The target was the KEOPS complex Pcc1-like subunit of a Thermoproteota archaeon: MEVTLSITIRIEGERSLIERIRNALLPDFISTILDDNVEIRGRKAVWKINLAAETISRLRAITNSMLRAISLALEIENILEGMEKDLNNKLNK

The starting antibody Fv, numbered sequentially along each chain: VH: QVQLVQSGAEVKKPGASVKVSCKASGYNFLERVFVWVRQAPGQGLEWMGDLDLDDGKTFYSENFKGRVTMTRDTSTSTVYMELSSLRSEDTAVYYCARKYSNSPRFAHWGQGTLVTVSS VL: DIQMTQSPSSLSASVGDRVTITCQASQDISFYLSWYQQKPGKAPKLLIYYALALEDGVPSRFSGSGSGQDYTLTISSLQPEDFATYYCLQKKNNLVTFGQGTKLEIK

Folding the sequences together gives this model.
């Protein structure tokens, strides 16, 4: 019996943040994902990432890999936001 | 292995209509959207529109809206493109292709159908 | 509407040369680009999708690069069978636009 298993990762947030993390991650995951879509909703955006595999084991592995990459990208963005705020405070003095 | 087989060449007069068929020999639900693209002699490729085989939804290029109709027969995995009010500049090879959903990946193409419009 | 400007319109090169072909979009298309090869009398053949990914069965001498509005197809060592016309395609939204094509002739 042949089946195709799929899952969608949906990430919603501030538009520029979503676009930055997608640009950072997509080149590493081009051959892993089925496809993706970014929907712009004013100052927000929704990034939908579609994954497919022939086995649950494979689907779980690629999903976990993608989730780890997203988590790291978000952590880096939080650090960079903090550094930007510190710099702006210094320039205003 | 997926193959797209199109109907044969057609000769039409200005003002007539033409209907081109495109039959998929193997099913792949990940590639359920059919795309129609044409190419005039010595010219580049021009997108005409999309049809989703499963729900029949269409998206037409503004250049062809009002003259193009895309339909499907899910029981035979066949799609059709009909172009009406033909003019001599509609002389072209008409291709069908399949794509992954929202992907810019048109992986499988039909052999093309030459439509000649001559007075 | 997104317009695609492809350069050059034609190109002559020798077997073994490195060849580059570019597409510039009128706005950011965010990797939603693919490259096709077309030989006379034949349907287009997909080479590269998502700007960067090599389609299965395509020789590794073909590669894609770029981001934003500027994208490049590279053939690292030109072969006699690479004589063809090359097209880029963008599909960021529901609209599809092809570049005008690049005819590659082998000297």
């Amino acid at each position: 019996m042949e089946v195709t298993l799929s899952i969608t990762i949906r990430i919603e947030g501030e538009r520029s943040l979503i676009e930055r993390i997608r640009n950072a991650l997509l080149p590493d995951f081009i051959s892993t994902i089925l496809d993706d879509n970014v929907e712009i909703r004013g100052r927000k955006a929704v990034w939908k990432i579609n994954l497919a595999a022939e086995t649950i084991s494979r689907l779980r592995a690629i999903t976990n890999s993608m989730l780890r990459a997203i988590s790291l990208a978000l952590e880096i963005e939080n650090i960079l936001e903090g550094m930007e705020k510190d710099l702006n405070n210094k320039l205003n003095k | 292995q997926v193959q797209l087989v199109q109907s044969g060449a057609e000769v039409k007069k200005p003002g007539a209509s033409v209907k081109v068929s495109c039959k998929a020999s193997g099913y792949n639900f990940l590639e359920r959207v059919f795309v129609w693209v044409r190419q005039a002699p010595g010219q580049g490729l021009e997108w005409m529109g999309d049809l989703d085989l499963d729900d029949g939804k269409t998206f037409y290029s503004e250049n062809f809206k009002g003259r193009v109709t895309m339909t499907r027969d899910t029981s035979t995995s066949t799609v059709y493109m009909e172009l009406s009010s033909l003019r001599s500049e509609d002389t072209a090879v008409y291709y069908c292709a399949r794509k992954y959903s929202n992907s810019p990946r048109f992986a499988h193409w039909g052999q093309g159908t030459l439509v000649t419009v001559s007075s | 509407d997104i317009q695609m400007t492809q350069s050059p319109s034609s190109l002559s090169a020798s077997v073994g040369d490195r060849v580059t072909i570019t597409c510039q979009a009128s706005q950011d298309i965010s990797f939603y680009l693919s490259w096709y090869q077309q030989k006379p009398g034949k349907a287009p053949k997909l080479l590269i999708y998502y700007a960067l990914a090599l389609e299965d069965g395509v020789p590794s001498r073909f590669s894609g690069s770029g981001s934003g509005q500027d994208y490049t197809l590279t053939i690292s060592s030109l072969q006699p069978e690479d004589f063809a016309t090359y097209y880029c395609l963008q599909k960021k939204n529901n609209l599809v636009t092809f570049g005008q094509g690049t005819k590659l002739e082998i000297k």

All structures and binding outcomes here were predicted, not measured.

## Round 1: Both chains

The binder (H: heavy, L: light; target residues unprefixed) received H:F29R+H:N102W+L:S30Y+L:F31W. H:F29 had no stable contact, the H:N102 and L:S30 backbones hydrogen-bonded to D35 and R22 respectively, and L:F31 touched N23, L26 and P27.

Introducing these mutations raised predicted affinity, making this variant the parent. H:W102 added packing against D35, D36, N37, K48 and N50, and L:Y30 added hydrogen bonds to R15 and E19. Either larger side chain may have helped.

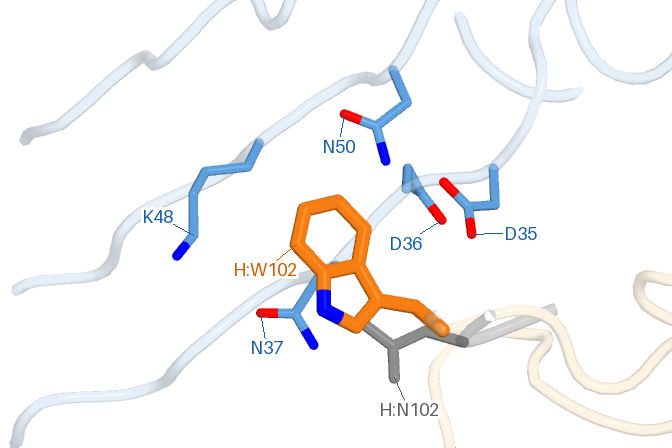
H:N102W beside D35, N37 and K48, with the old side chain gray, the new orange and target residues blue. These views use one predicted model apiece and draw its polar contacts as dashes; the text goes by what most predictions agree on, which may be fewer bonds.

## Round 2: Tyrosines and H:S101

Before H:Y100H+H:S101A+L:Y30L+L:Y49F, these residues met L34, D35, the R15/E19/R22 patch and I30, respectively. The variant was predicted to bind about as well as the parent, which stayed. L:L30 traded the R15 and E19 bonds for V38 packing, and H:H100 and H:A101 engaged D35, possibly compensating.

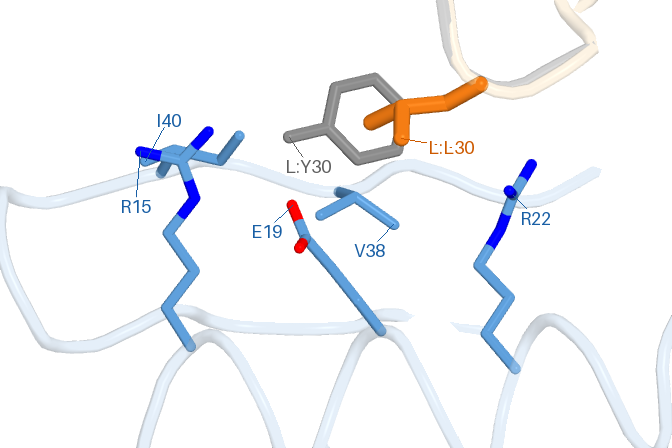
L:Y30L beside R15, E19 and V38.

## Round 3: The tryptophans

H:W102N+L:W31F replaced the rings lying against the D35 strand and N23 helix. Modelling suggested that this hindered recognition. H:N102 kept only its backbone bond and L:F31 lost P27, so reduced packing was the likely cause.

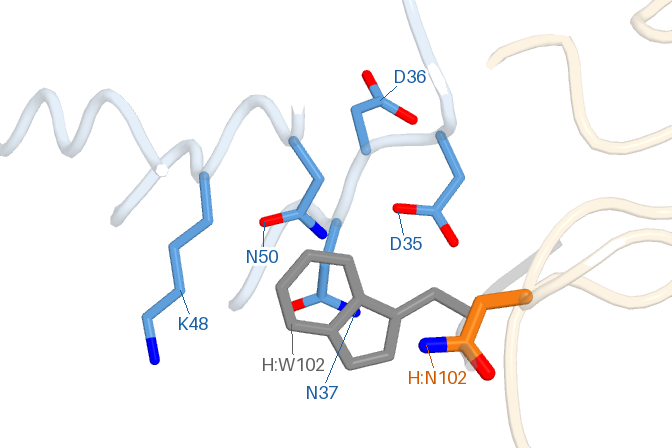
H:W102N beside D35, K48 and N50.

## Round 4: Basic side chains

In H:Y27K+H:S101R, the old tyrosine lacked a stable contact and the serine grazed D35. The pair was predicted to be affinity-enhancing and was carried forward. H:R101 gained a backbone bond to D35, and L:Y32 packed against V38. Positive charge may have suited this acidic strand, although no salt bridge appeared.

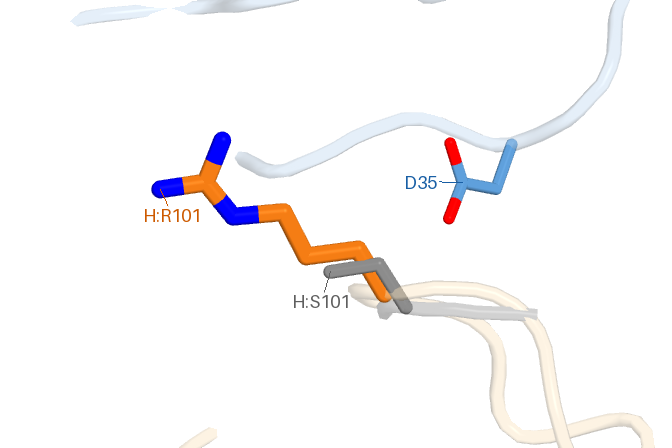
H:S101R beside D35.

## Round 5: Polar side chains

H:K57E+H:W102N+H:S103Q+L:Y30S changed a noncontacting lysine, residues against D35, and the tyrosine bonded to R15 and E19. For predicted binding, this was very harmful. New bonds to D35 and the L34 backbone apparently could not replace the lost aromatic contacts.

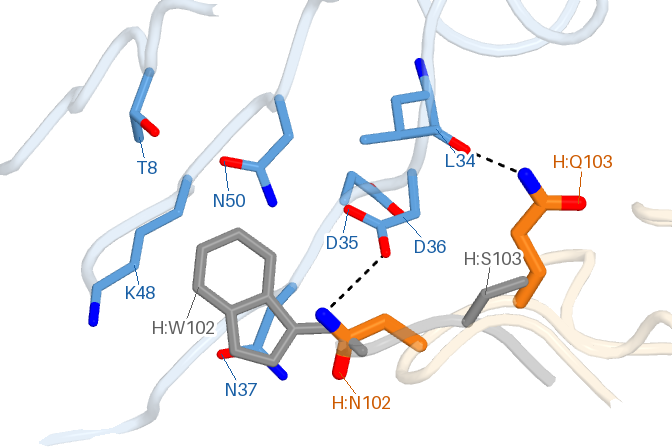
H:W102N+H:S103Q beside L34, D35 and K48.

## Round 6: CDR-H3 and the light loops

H:Y100W+L:Y30N+L:L52Q+L:K92Y replaced the partners of L34/D35, R15/E19, P27/I30 and the V38 backbone, respectively. Introducing them sharply lowered predicted affinity. The hydrogen bonds to R15, E19 and V38 from the replaced residues vanished and packing thinned, plausibly a cumulative loss.

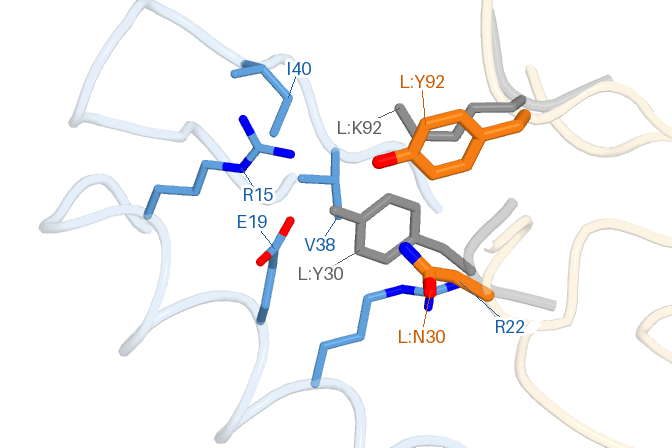
L:Y30N+L:K92Y beside R15, E19 and V38.

## Round 7: Charge and size

Before H:R101K+H:S103D+L:Y30W+L:L52G, both heavy residues bonded to D35, L:Y30 bonded to R15 and E19, and L:L52 touched P27 and I30. The variant was a far worse predicted binder than the parent. It could not be placed reliably, so contacts offered no explanation.

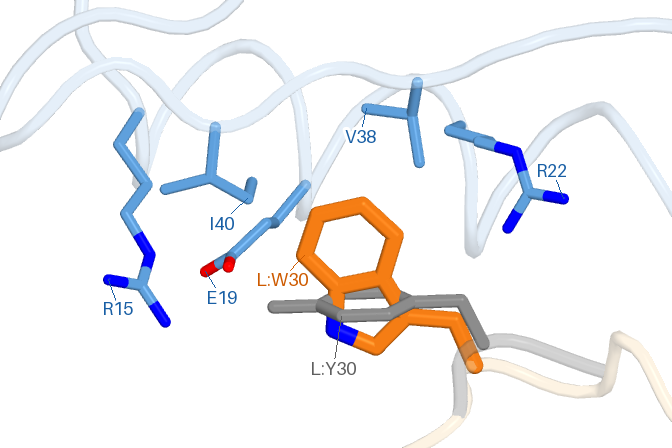
L:Y30W overlaid on the parent's pose, near R15 and E19.

## Round 8: Charges at tyrosine sites

H:R101K+L:Y30E+L:Y50K+L:K92F altered residues bonded to D35, R15/E19, D36 and V38, respectively. Modelling suggested greatly hindered recognition. L:E30 formed a salt bridge with R22 but sat near E19, probably repelling it. L:K50 lost the D36 bonds, and L:F92 made no lasting contact.

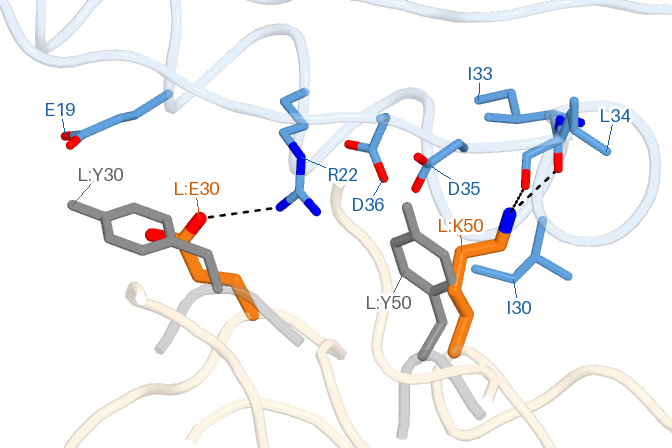
L:Y50K+L:Y30E beside E19, R22 and D36.

## Round 9: Serine and methionine

Before H:Y100S+L:Y50M, H:Y100 touched L34 and D35, while L:Y50 touched L26 and I30 and bonded to D36. The pair was predicted to be affinity-enhancing and entered the parent. H:S100 kept L34 and hydrogen-bonded to D35, L:M50 kept only I30, and L:Y32 gained a bond to the D36 backbone. Slimmer side chains may have eased the fit, though neither was tested alone.

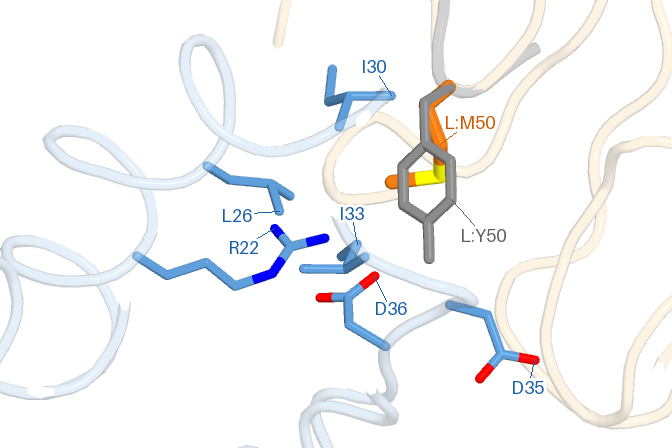
L:Y50M beside L26, I30 and D36.

## Round 10: CDR-L2 and other loops

H:S103N+L:Y30V+L:M50Y+L:A53N changed a serine grazing D35, the tyrosine now spanning R15, E19, V38 and I40, and residues against I30. For predicted binding, this was very harmful. New bonds reached L34, D35, D36 and I30, but L:V30 met only R22 and L:Y32 lost V38, which probably outweighed them.

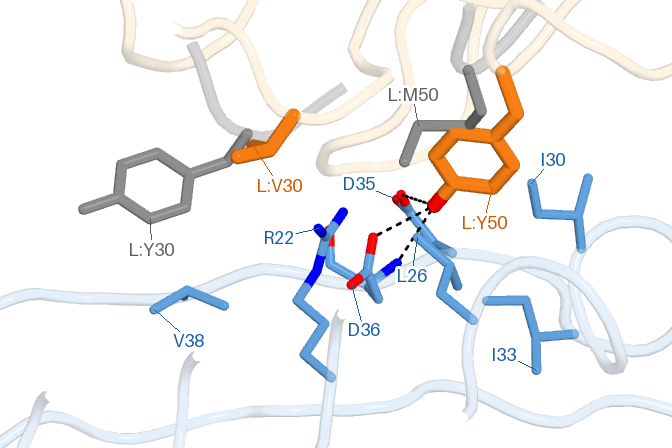
L:Y30V+L:M50Y beside R22, I30 and D36.

## Round 11: Proline and tryptophan

H:S103P+L:Y30W replaced the same serine near D35 and tyrosine against E19. Introducing them greatly lowered predicted affinity, and no dependable pose emerged. Proline may have distorted the loop, or tryptophan may have fitted the tyrosine's site poorly.

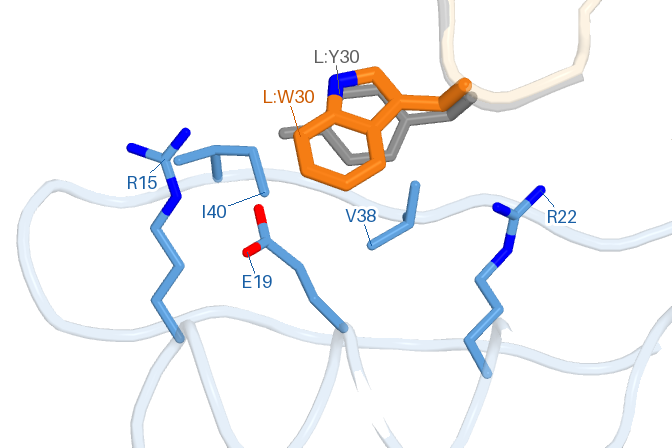
L:Y30W superimposed on the parent's pose, near E19, V38 and I40.

## Round 12: Across the interface

Before H:W102P+L:Y30R+L:Y49H+L:L52H, H:W102 covered the D35 strand, L:Y30 bonded to R15 and E19, and the others touched I30. The variant was predicted to bind far worse than the parent. Its placement was uncertain, leaving the cause unresolved.

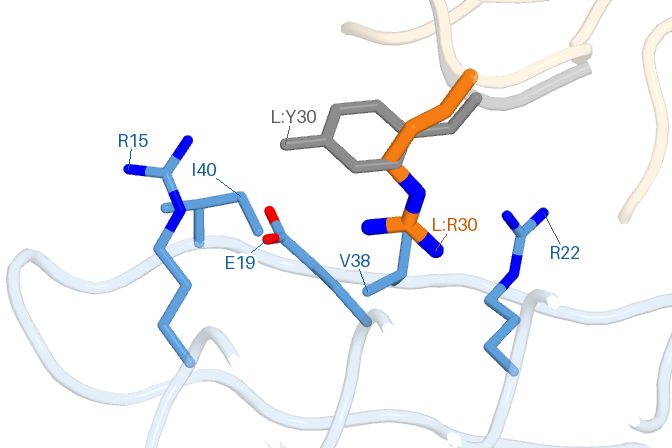
L:Y30R overlaid on the parent's pose, near R15, E19 and R22.

## Round 13: Heavy loops and L:Y30

H:R29N+H:S100P+H:S103Y+L:Y30D changed residues that, respectively, brushed the target's N-terminus, bonded to D35, grazed D35 and bonded to R15 and E19. Modelling suggested severely hindered recognition. Without a trustworthy pose, repulsion between L:D30 and E19 remained conjecture.

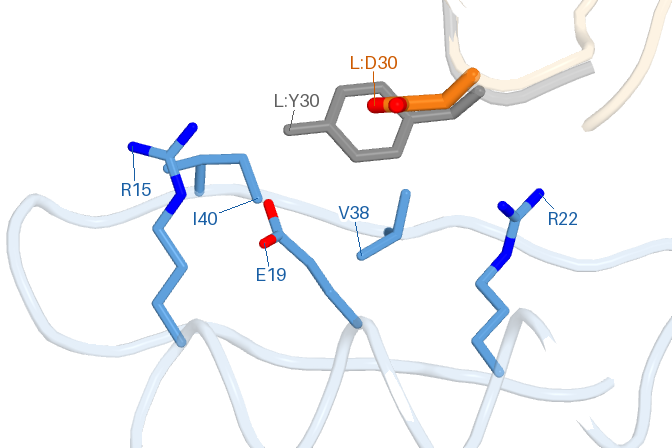
L:Y30D placed on the parent's pose, near E19 and R22.

## Round 14: CDR-L1 tyrosines

Before L:Y30K+L:Y32F, L:Y30 bonded to R15 and E19, and L:Y32 to R22, D36 and V38. The pair was predicted to be strongly affinity-reducing. No reliable complex emerged, and losing the hydroxyls was a plausible but unproven cause.

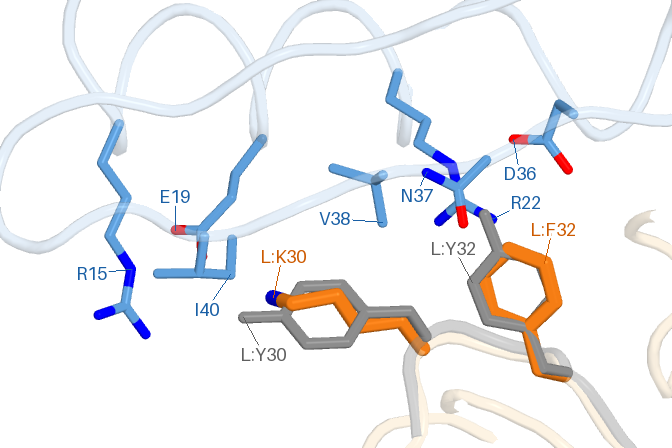
L:Y32F+L:Y30K overlaid on the parent's pose, near R22, D36 and V38.

## Round 15: Nonpolar positions

H:L30N+L:M50K replaced a leucine against T4, L34 and A52 and a methionine against I30. For predicted binding, this was very harmful. H:N30 kept only L34, while L:K50 touched L26 and I30 and formed a salt bridge with D36. Lost heavy-chain packing or the cost of burying a charge may have dominated.

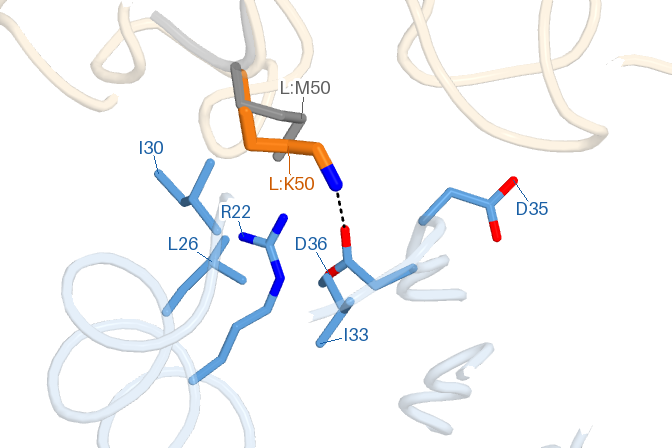
L:M50K beside L26, I30 and D36.

## Round 16: Around P27

Before L:W31A+L:L52Q, the tryptophan touched N23, L26 and P27, and the leucine P27 and I30. Introducing the pair roughly preserved predicted affinity, and the parent stayed. Of those contacts only I30 survived, suggesting that the rest were dispensable and that round 3 mainly reflected H:W102N.

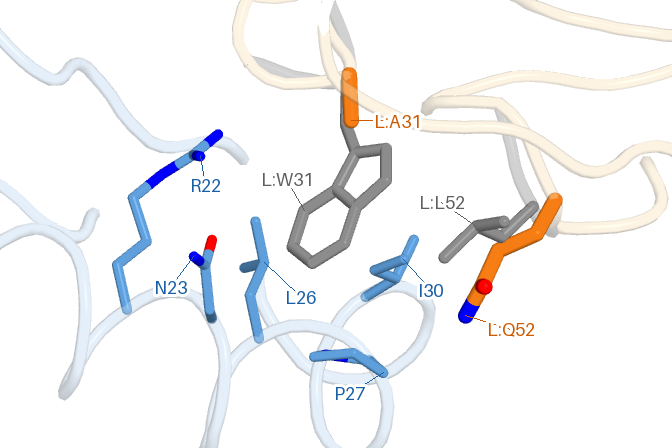
L:W31A+L:L52Q beside N23, P27 and I30.

## Round 17: CDR-H1 and framework

H:K27R+L:Y49M changed residues touching E2 and I30, respectively. The variant was predicted to bind about as well as the parent and was not adopted. H:R27 lost E2 while L:M49 touched I30 and S31, suggesting that no ring was needed there.

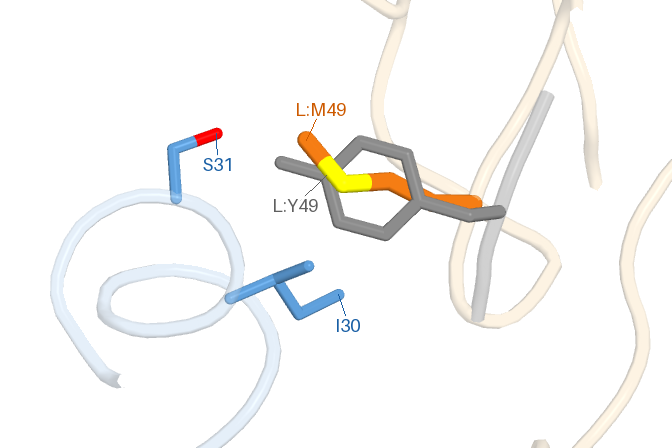
L:Y49M beside I30 and S31.

## What the predictions favored

The best design combined rounds 1, 4 and 9 and was predicted to bind far better than the start: VH: QVQLVQSGAEVKKPGASVKVSCKASGKNRLERVFVWVRQAPGQGLEWMGDLDLDDGKTFYSENFKGRVTMTRDTSTSTVYMELSSLRSEDTAVYYCARKSRWSPRFAHWGQGTLVTVSS VL: DIQMTQSPSSLSASVGDRVTITCQASQDIYWYLSWYQQKPGKAPKLLIYMALALEDGVPSRFSGSGSGQDYTLTISSLQPEDFATYYCLQKKNNLVTFGQGTKLEIK

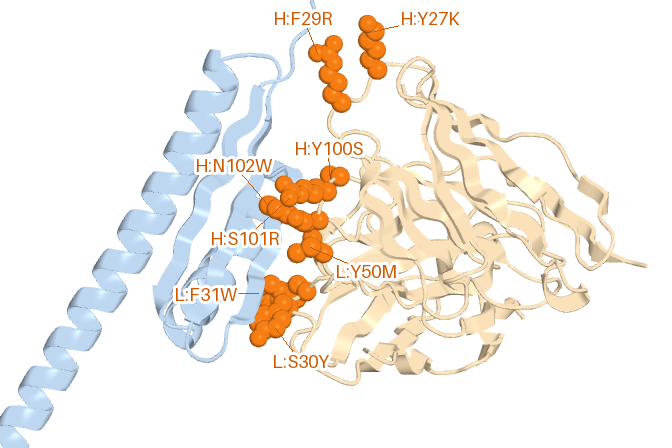
The final complex, with the target pale blue, the binder pale orange and side chains differing from the start as orange spheres.

The predictions favored a broad aromatic, H:W102, over D35–N37, K48 and N50, with H:S100 and the H:R101 backbone bonding to D35. They also favored tyrosines linking the target's helix to its strand: L:Y30 across R15, E19 and V38, and L:Y32 across R22, D36 and V38. Every variant replacing L:Y30 fared far worse except the one with leucine, although no mutation was tested alone.

Nonpolar packing appeared to suit H:L30 against L34 and L:M50 against I30, whereas L:W31, L:Y49 and L:L52 tolerated some change. The predictions argued against shrinking H:W102, putting small, charged or tryptophan side chains in place of L:Y30, adding prolines to CDR-H3, and trading packing for salt bridges.